Tuning an antibody against a bacterial ketosteroid isomerase-like protein

The target was this ketosteroid isomerase-like protein: MTASTVTPPSEMSDEDKLALAREMFHAWDTKDWEGVIDLFADDGVLHSVMQEPLVGRDVVGERIRALGAITERITLRILAIGIIDGKVFVQRVDDFDTVTGSHGEVPVVGILSIAGGRVTEWLEYYDRPSLLVGMGVDAPAH

The starting binder was an antibody Fv, with a heavy chain (HC) and a light chain (LC): VH: QVQLVQSGAEVKKPGASVKVSCKASGYTFILYNIVWVRQAPGQGLEWMGDLKAYDGETFYSENFKGRVTMTRDTSTSTVYMELSSLRSEDTAVYYCARARNRRSRYTHWGQGTLVTVSS VL: DIQMTQSPSSLSASVGDRVTITCQASQDISKYLSWYQQKPGKAPKLLIYYASNLKDGVPSRFSGSGSGQDYTLTISSLQPEDFATYYCLQTYSTPPTFGQGTKLEIK

Computed backbone of the complex, before any changes:
Amino acid sequence: MTASTVTPPSEMSDEDKLALAREMFHAWDTKDWEGVIDLFADDGVLHSVMQEPLVGRDVVGERIRALGAITERITLRILAIGIIDGKVFVQRVDDFDTVTGSHGEVPVVGILSIAGGRVTEWLEYYDRPSLLVGMGVDAPAH
Amino acid sequence: QVQLVQSGAEVKKPGASVKVSCKASGYTFILYNIVWVRQAPGQGLEWMGDLKAYDGETFYSENFKGRVTMTRDTSTSTVYMELSSLRSEDTAVYYCARARNRRSRYTHWGQGTLVTVSS
Amino acid sequence: DIQMTQSPSSLSASVGDRVTITCQASQDISKYLSWYQQKPGKAPKLLIYYASNLKDGVPSRFSGSGSGQDYTLTISSLQPEDFATYYCLQTYSTPPTFGQGTKLEIK
């Protein structure tokens, strides 16, 4: 028990935050859905910013498992990643195929707030109509 | 490669204490929990408690509360489990294991440390 | 505390047999159930997590199923290296609790 090695609970180094973010994206790329869920704090938030936030790991988990059930392949292609104001900002393209044969490539900016070794908030900025088209969830055909 | 390497076997007398170490490597230590599980000869697995490496927060089994203390040293990526007031029924193999959080599975295990308590 | 009851306590089987081991939780554990294999003198090894997810590197003859209170580990065609003791673990509620184990022996 050495005081010089203790990291304060509310502050992580930028390197540790980036390591967690890359662990998150690796879990997505390998379809490790329980690994994705594990990285959220108990009260963690996943928020596509034009929709209501998903609050709590259990609620987030329900959404992640539902997305996983329809995902044949997904690659989160990181274009840029860095730390701004203590948060992880990531510019990426989500490149995916669904089990029903639909395909999407959706540009996304994500912002991850990380504390205590967990994601406390994940904000997602993207064109929702483009996502729905890629998932094969269009307006009903007439 | 994730590894958990534990300290060597110990022989103790009743009433003594033992401190077992678990050195982690191959991952970002502070992002994970370390769990301690023991197994008496010929018996099943028994959860003893866990420690969150980030801040040292611990939760102990009521069966060991008051006798078990878990600590960590982030500079050496090492967790320690100390069991005091040893009895003969504490003779067991003690394992450390890694978990992402309290609800997650135990993905990697140390090799085990035999603690023998005899008069 | 959630009690985990494994059945059977021991089992004899031949190479090539289909083997089924069950765990029953005293309350709903929402699939927070993992399966471990342990050989004599060795640490446990994770096989299955979240009831049905196969850990990378585990042979596909292992599978898990179940929900609520009732969970099953199946080995579809038993191999010589599968003779071991198997444990389930619930991590839904603190304290985490193991089943008592199922010893699988060669017939």

Numbering is sequential along each chain, and residues without HC or LC are the target's. The site combined helices carrying Asp16, Glu34, Asp38, Asp58 and Arg65, loops around Pro9 and Gly116, and a strand bearing Arg118. Every structure and binding effect here came from computation, not experiment. Each variant was compared with the baseline, the best design up to then.

We begin with HC Asn33 to Tyr and HC Arg103 to Glu. The asparagine had grazed Arg118, and the arginine had formed a salt bridge with Asp58. The variant ranked lower. HC Glu103 paired with Arg57 but sat near Asp42, HC Tyr33 still only grazed Arg118, and LC Tyr32 lost its hydrogen bond to Arg65. That repulsion and loss may have outweighed new hydrogen bonds elsewhere.

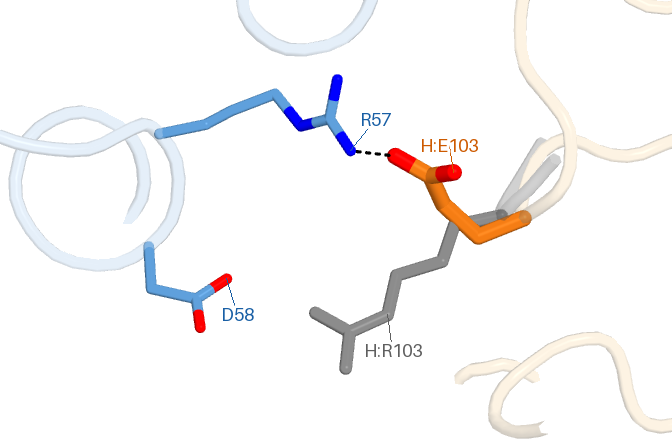
HC Arg103 to Glu beside Arg57 and Asp58, with the old side chain gray, the new one orange and target residues blue. Here and below, any dashes link polar atoms that lie close in one sampled model; only those that persist from model to model count as bonds in the text.

HC Ile30 to Thr changed a CDR-H1 residue that lay against Asp16. The predicted effect was negative. Threonine hydrogen-bonded to Asp16, but neighbouring HC Leu31 came away from Gly117, so the polar contact may not have repaid the lost packing.

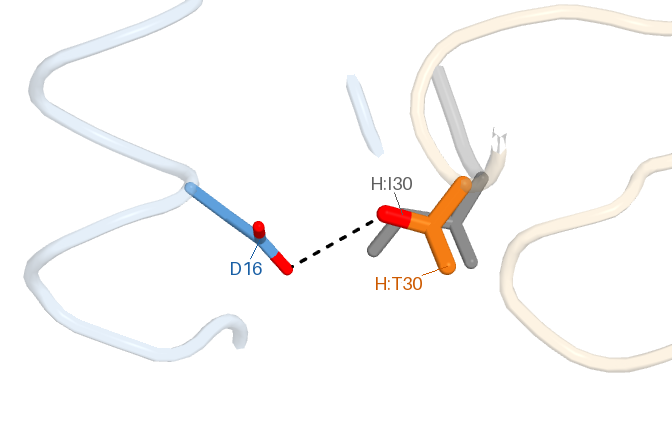
HC Ile30 to Thr beside Asp16.

HC Tyr32 to Leu replaced a hydrogen-bond partner of Glu23. This variant ranked far lower, and no reliable binding arrangement emerged. Leucine lacks both the hydroxyl and the ring, and either might have mattered.

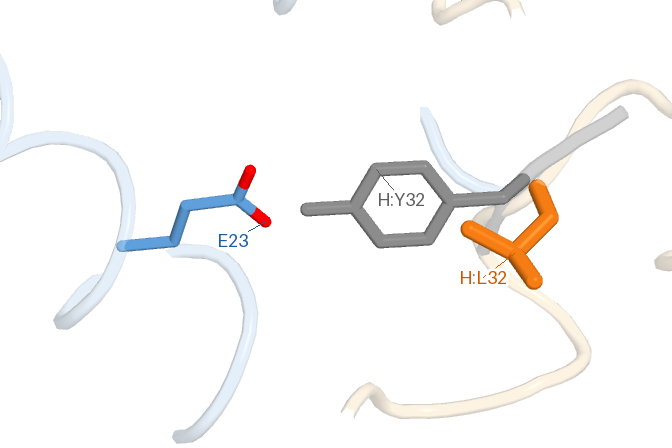
HC Tyr32 to Leu beside Glu23.

In CDR-H2 came HC Tyr54 to Val. The tyrosine had rested on Pro8, Met12 and Gly116 and hydrogen-bonded to the backbone of Pro9 and Ser10. The modelled interface improved, making this the baseline. Valine touched Gly116 and bonded to Ser10 through its own backbone, while HC Ser104 gained a hydrogen bond to Asp38. The benefit may have come from that distant adjustment.

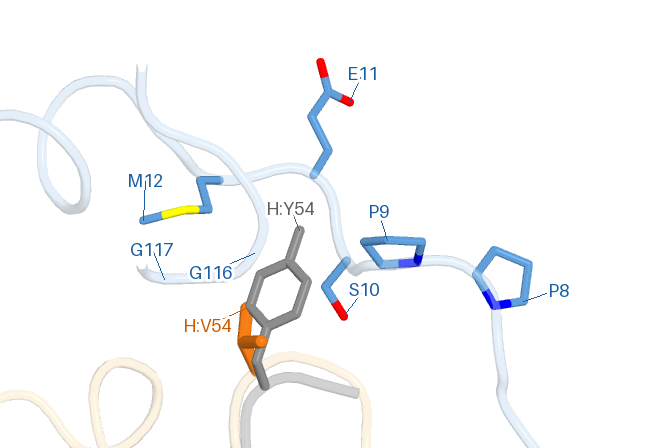
HC Tyr54 to Val beside Pro8 through Met12, Gly116 and Gly117.

HC Leu31 to Tyr was then combined with HC Asn33 to Tyr and HC Arg103 to Glu. In this baseline, the leucine packed against Ala19 and Leu20, the asparagine hydrogen-bonded to Arg118, and the arginine paired with Asp58. The variant was predicted to bind more tightly, and all three swaps were kept.

The antibody shifted. HC Tyr31 lay over Gly116 and Gly117, preserving the backbone bond to Arg118, and HC Glu103 paired with Arg57. HC Asn101 reached Arg57 and Arg118, while HC Ile30 left Asp16 and HC Tyr32 largely left Glu23. Glycines leave room for a flat ring, which may explain why the earlier pair of swaps fared differently here, although HC Val54 was also new since then.

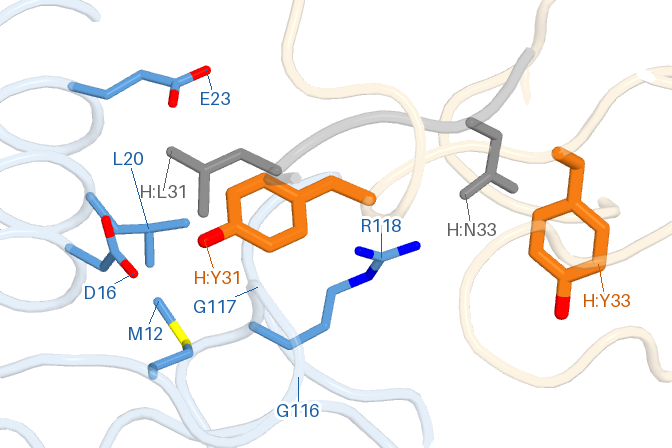
HC Leu31 to Tyr and HC Asn33 to Tyr near Leu20, Gly116, Gly117 and Arg118.

HC Asn101 to Asp and HC Arg105 to Ile both altered CDR-H3. The asparagine had touched Arg57 and hydrogen-bonded to Arg118 and the Asp38 backbone, and the arginine had a salt bridge to Asp38. The predicted effect was strongly negative, with no dependable placement of the antibody. Removing a positive charge while adding a negative one probably suited acidic Asp38 poorly.

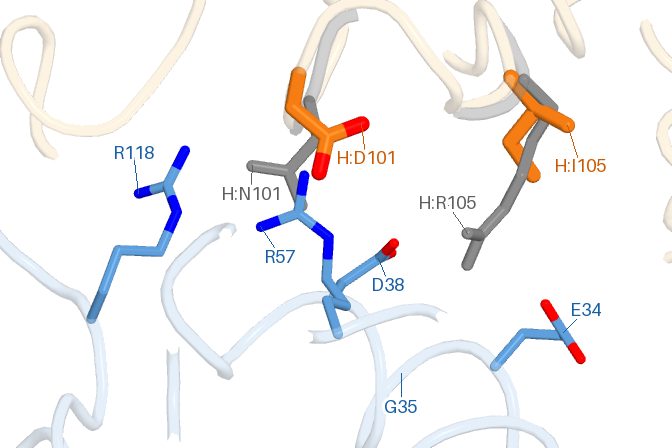
HC Asn101 to Asp and HC Arg105 to Ile, overlaid on the baseline pose near Asp38, Arg57 and Arg118.

Another variant joined HC Tyr32 to Gln, LC Tyr49 to Leu and LC Tyr50 to Arg. HC Tyr32 now only brushed Glu23. Both LC tyrosines leaned on Glu34, and LC Tyr50 also packed against and hydrogen-bonded to Arg65. The modelled interface deteriorated sharply. The glutamine found no lasting partner, and the leucine stayed on Glu34. LC Arg50 gained a salt bridge to Glu34 but put positive charge beside Arg65, one plausible cost among the three swaps.

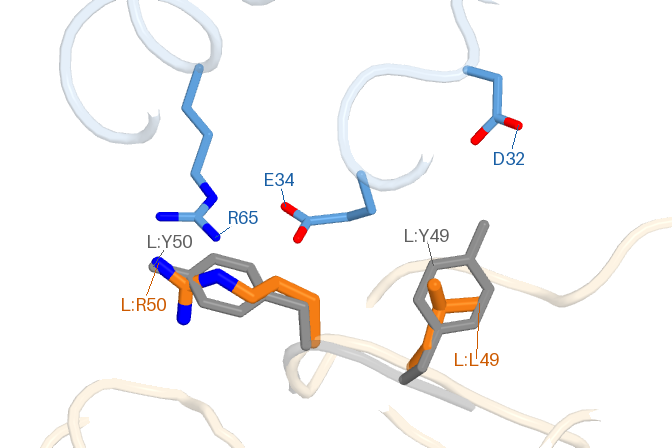
LC Tyr50 to Arg and LC Tyr49 to Leu beside Asp32, Glu34 and Arg65.

HC Tyr31 to Phe came with HC Glu57 to Asp and LC Lys31 to Gly. Only the tyrosine had steady contacts, with Gly116, Gly117 and Arg118. The variant ranked much lower. The phenylalanine left Gly116 for Met12 and Leu20, and the other two positions still had no stable partners. The hydroxyl may have helped seat the ring, but the companion swaps could have acted indirectly.

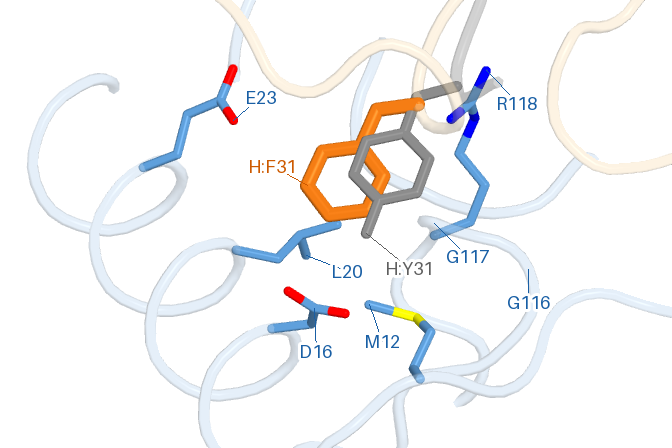
HC Tyr31 to Phe near Met12, Leu20, Gly116, Gly117 and Arg118.

HC Asn101 to Thr and HC Glu103 to Arg changed the residue linking Asp38, Arg57 and Arg118, and the one salt-bridged to Arg57. Binding was predicted to be much weaker. The arginine returned to Asp58. Threonine touched Asp38 and Arg57 without the asparagine's hydrogen bonds, and HC Ser104 let go of Asp38, suggesting that a polar network had loosened.

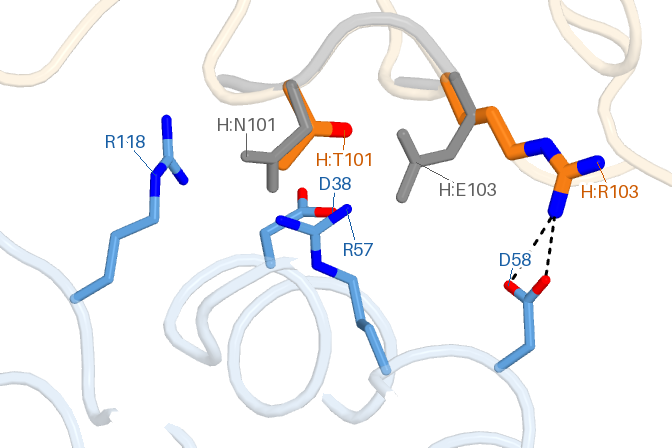
HC Asn101 to Thr and HC Glu103 to Arg near Asp38, Arg57, Asp58 and Arg118.

HC Ile30 to Thr was revisited alongside HC Val54 to Tyr. By now the isoleucine had no steady contact, and the valine rested on Pro9. The predicted effect was positive, and this became the baseline. Threonine made no lasting contact either, while tyrosine spanned Pro9 and Gly116. Each swap ran against an earlier result. After the shift in pose, perhaps the isoleucine was dispensable and the ring fitted better, but their effects were not separated.

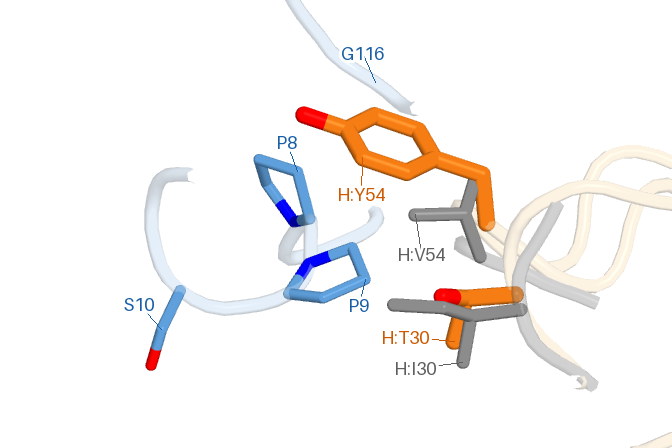
HC Val54 to Tyr and HC Ile30 to Thr near Pro8, Pro9, Ser10 and Gly116.

Next came HC Tyr31 to Phe, HC Lys52 to Asp and HC Asn101 to Thr. The tyrosine had covered Leu20, Gly116 and Gly117, the lysine had no steady partner, and the asparagine had bonded to Asp38 and Arg118. This variant ranked far lower. Phenylalanine again left Gly116, spreading toward Met12, Asp16 and Ala19, and the aspartate only skimmed Arg118. The hydrogen bonds from HC positions 101 and 104 disappeared, which probably contributed.

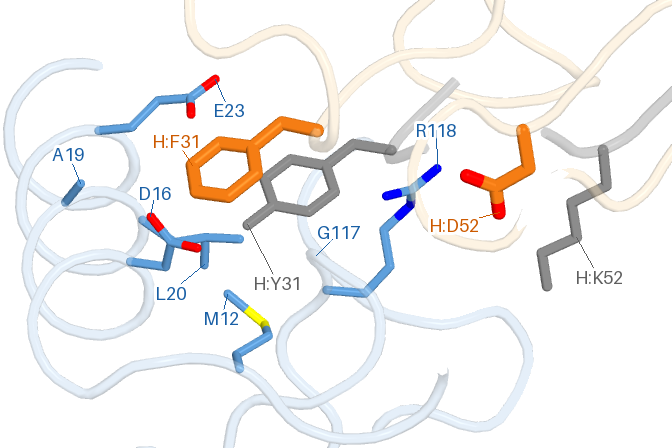
HC Tyr31 to Phe and HC Lys52 to Asp near Met12, Asp16, Ala19, Leu20 and Arg118.

HC Ser104 to Leu, on its own, replaced a hydrogen-bond partner of Asp38. The modelled interface deteriorated greatly. Leucine pressed against Glu34 and Asp38, and the antibody moved. A bulky hydrocarbon likely fitted badly between carboxylates that it could not hydrogen-bond with.

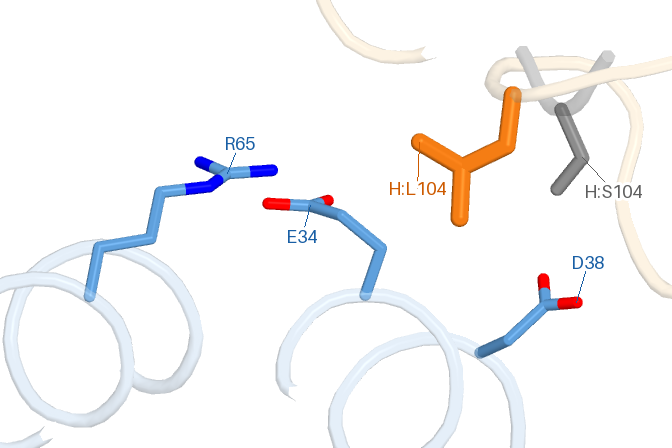
HC Ser104 to Leu near Glu34, Asp38 and Arg65.

HC Thr30 to Met accompanied HC Arg100 to Val and HC Asn101 to Asp. The threonine had no stable contact. The arginine had lain against Asp38, bonding to the Gly117 backbone and, through its own backbone, to Arg118, while the asparagine linked Asp38 and Arg118. The variant was predicted to bind far more weakly, and its placement was uncertain. Valine lacks arginine's reach, and aspartate cannot donate asparagine's side-chain hydrogen bonds, so either could have unsettled CDR-H3.

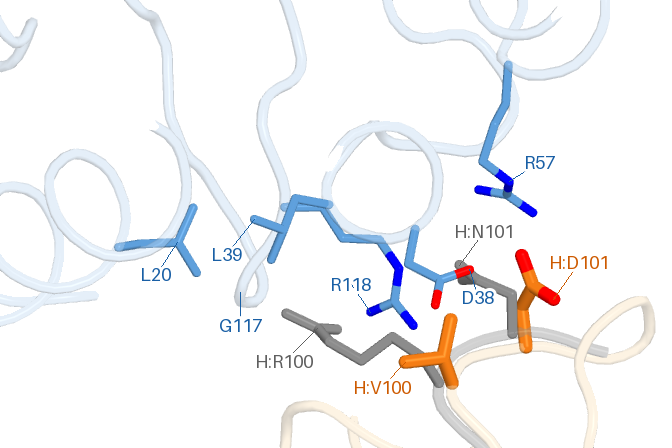
HC Arg100 to Val and HC Asn101 to Asp, overlaid on the baseline pose near Asp38, Arg57, Gly117 and Arg118.

HC Thr30 to Ile, HC Ser104 to Ala and LC Tyr50 to Leu were tried together. The threonine lacked a steady partner, the serine bonded to Asp38, and the tyrosine met Glu34 and Arg65. The predicted effect was heavily negative, and no convincing complex formed. Losing the hydroxyls facing Asp38 and Arg65 was a plausible cause, though no swap could be singled out.

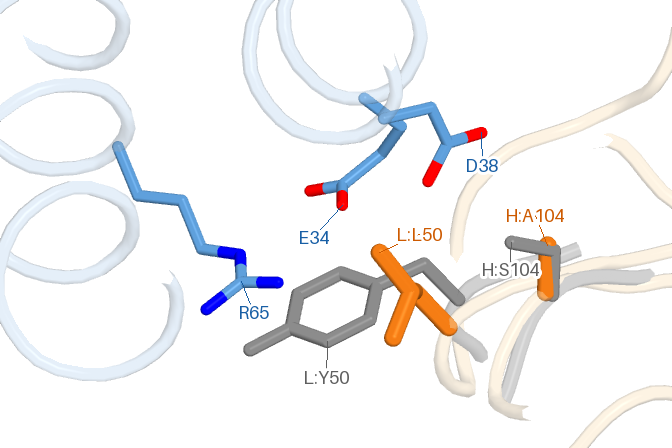
LC Tyr50 to Leu and HC Ser104 to Ala near Glu34, Asp38 and Arg65.

HC Asn101 to Thr was also tested alone, at the contact with Asp38, Arg57 and Arg118. It ranked lower. Threonine still packed against Asp38 and Arg57, but the hydrogen bonds here and from HC Ser104 vanished, as in both earlier variants with this swap. Like charges also met, HC Lys52 with Arg118 and HC Glu103 with Asp42. The asparagine's amide apparently helped organize its neighbours.

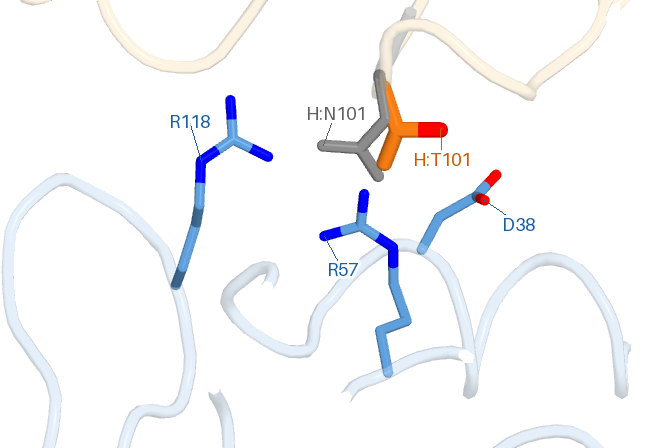
HC Asn101 to Thr near Asp38, Arg57 and Arg118.

The best design overall carried HC Ile30 to Thr, Leu31 to Tyr, Asn33 to Tyr and Arg103 to Glu, with HC Tyr54 restored. It ranked far higher than the start, and its interface was predicted with confidence.

Its sequence was: VH: QVQLVQSGAEVKKPGASVKVSCKASGYTFTYYYIVWVRQAPGQGLEWMGDLKAYDGETFYSENFKGRVTMTRDTSTSTVYMELSSLRSEDTAVYYCARARNRESRYTHWGQGTLVTVSS VL: DIQMTQSPSSLSASVGDRVTITCQASQDISKYLSWYQQKPGKAPKLLIYYASNLKDGVPSRFSGSGSGQDYTLTISSLQPEDFATYYCLQTYSTPPTFGQGTKLEIK

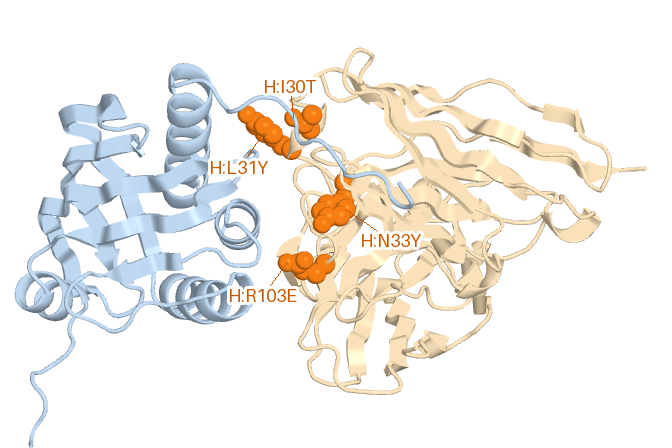
The whole final complex, with the target pale blue, the binder pale orange and side chains differing from the start as orange spheres.

So what did this target want? The predictions favored a polar CDR-H3 around Asp38: long, basic side chains at HC Arg100 and Arg105, an amide at HC Asn101, and a small hydroxyl at HC Ser104. Acidic HC Glu103 suited Arg57, but only in the company of other swaps.

On the flanks they favored tyrosines, with HC Tyr31 over Gly116 and Gly117, LC Tyr49 and Tyr50 on Glu34, and LC Tyr32 and Tyr50 hydrogen-bonding to Arg65. Preferences at HC positions 30 and 54 depended on context.

The clearest things to avoid, each tested alone, were leucine at HC 104, threonine at HC 101 and, in the starting design, leucine at HC 32. Combined swaps also cautioned against phenylalanine at HC 31, making CDR-H3 more acidic beside Asp38, and placing positive charge next to Arg65.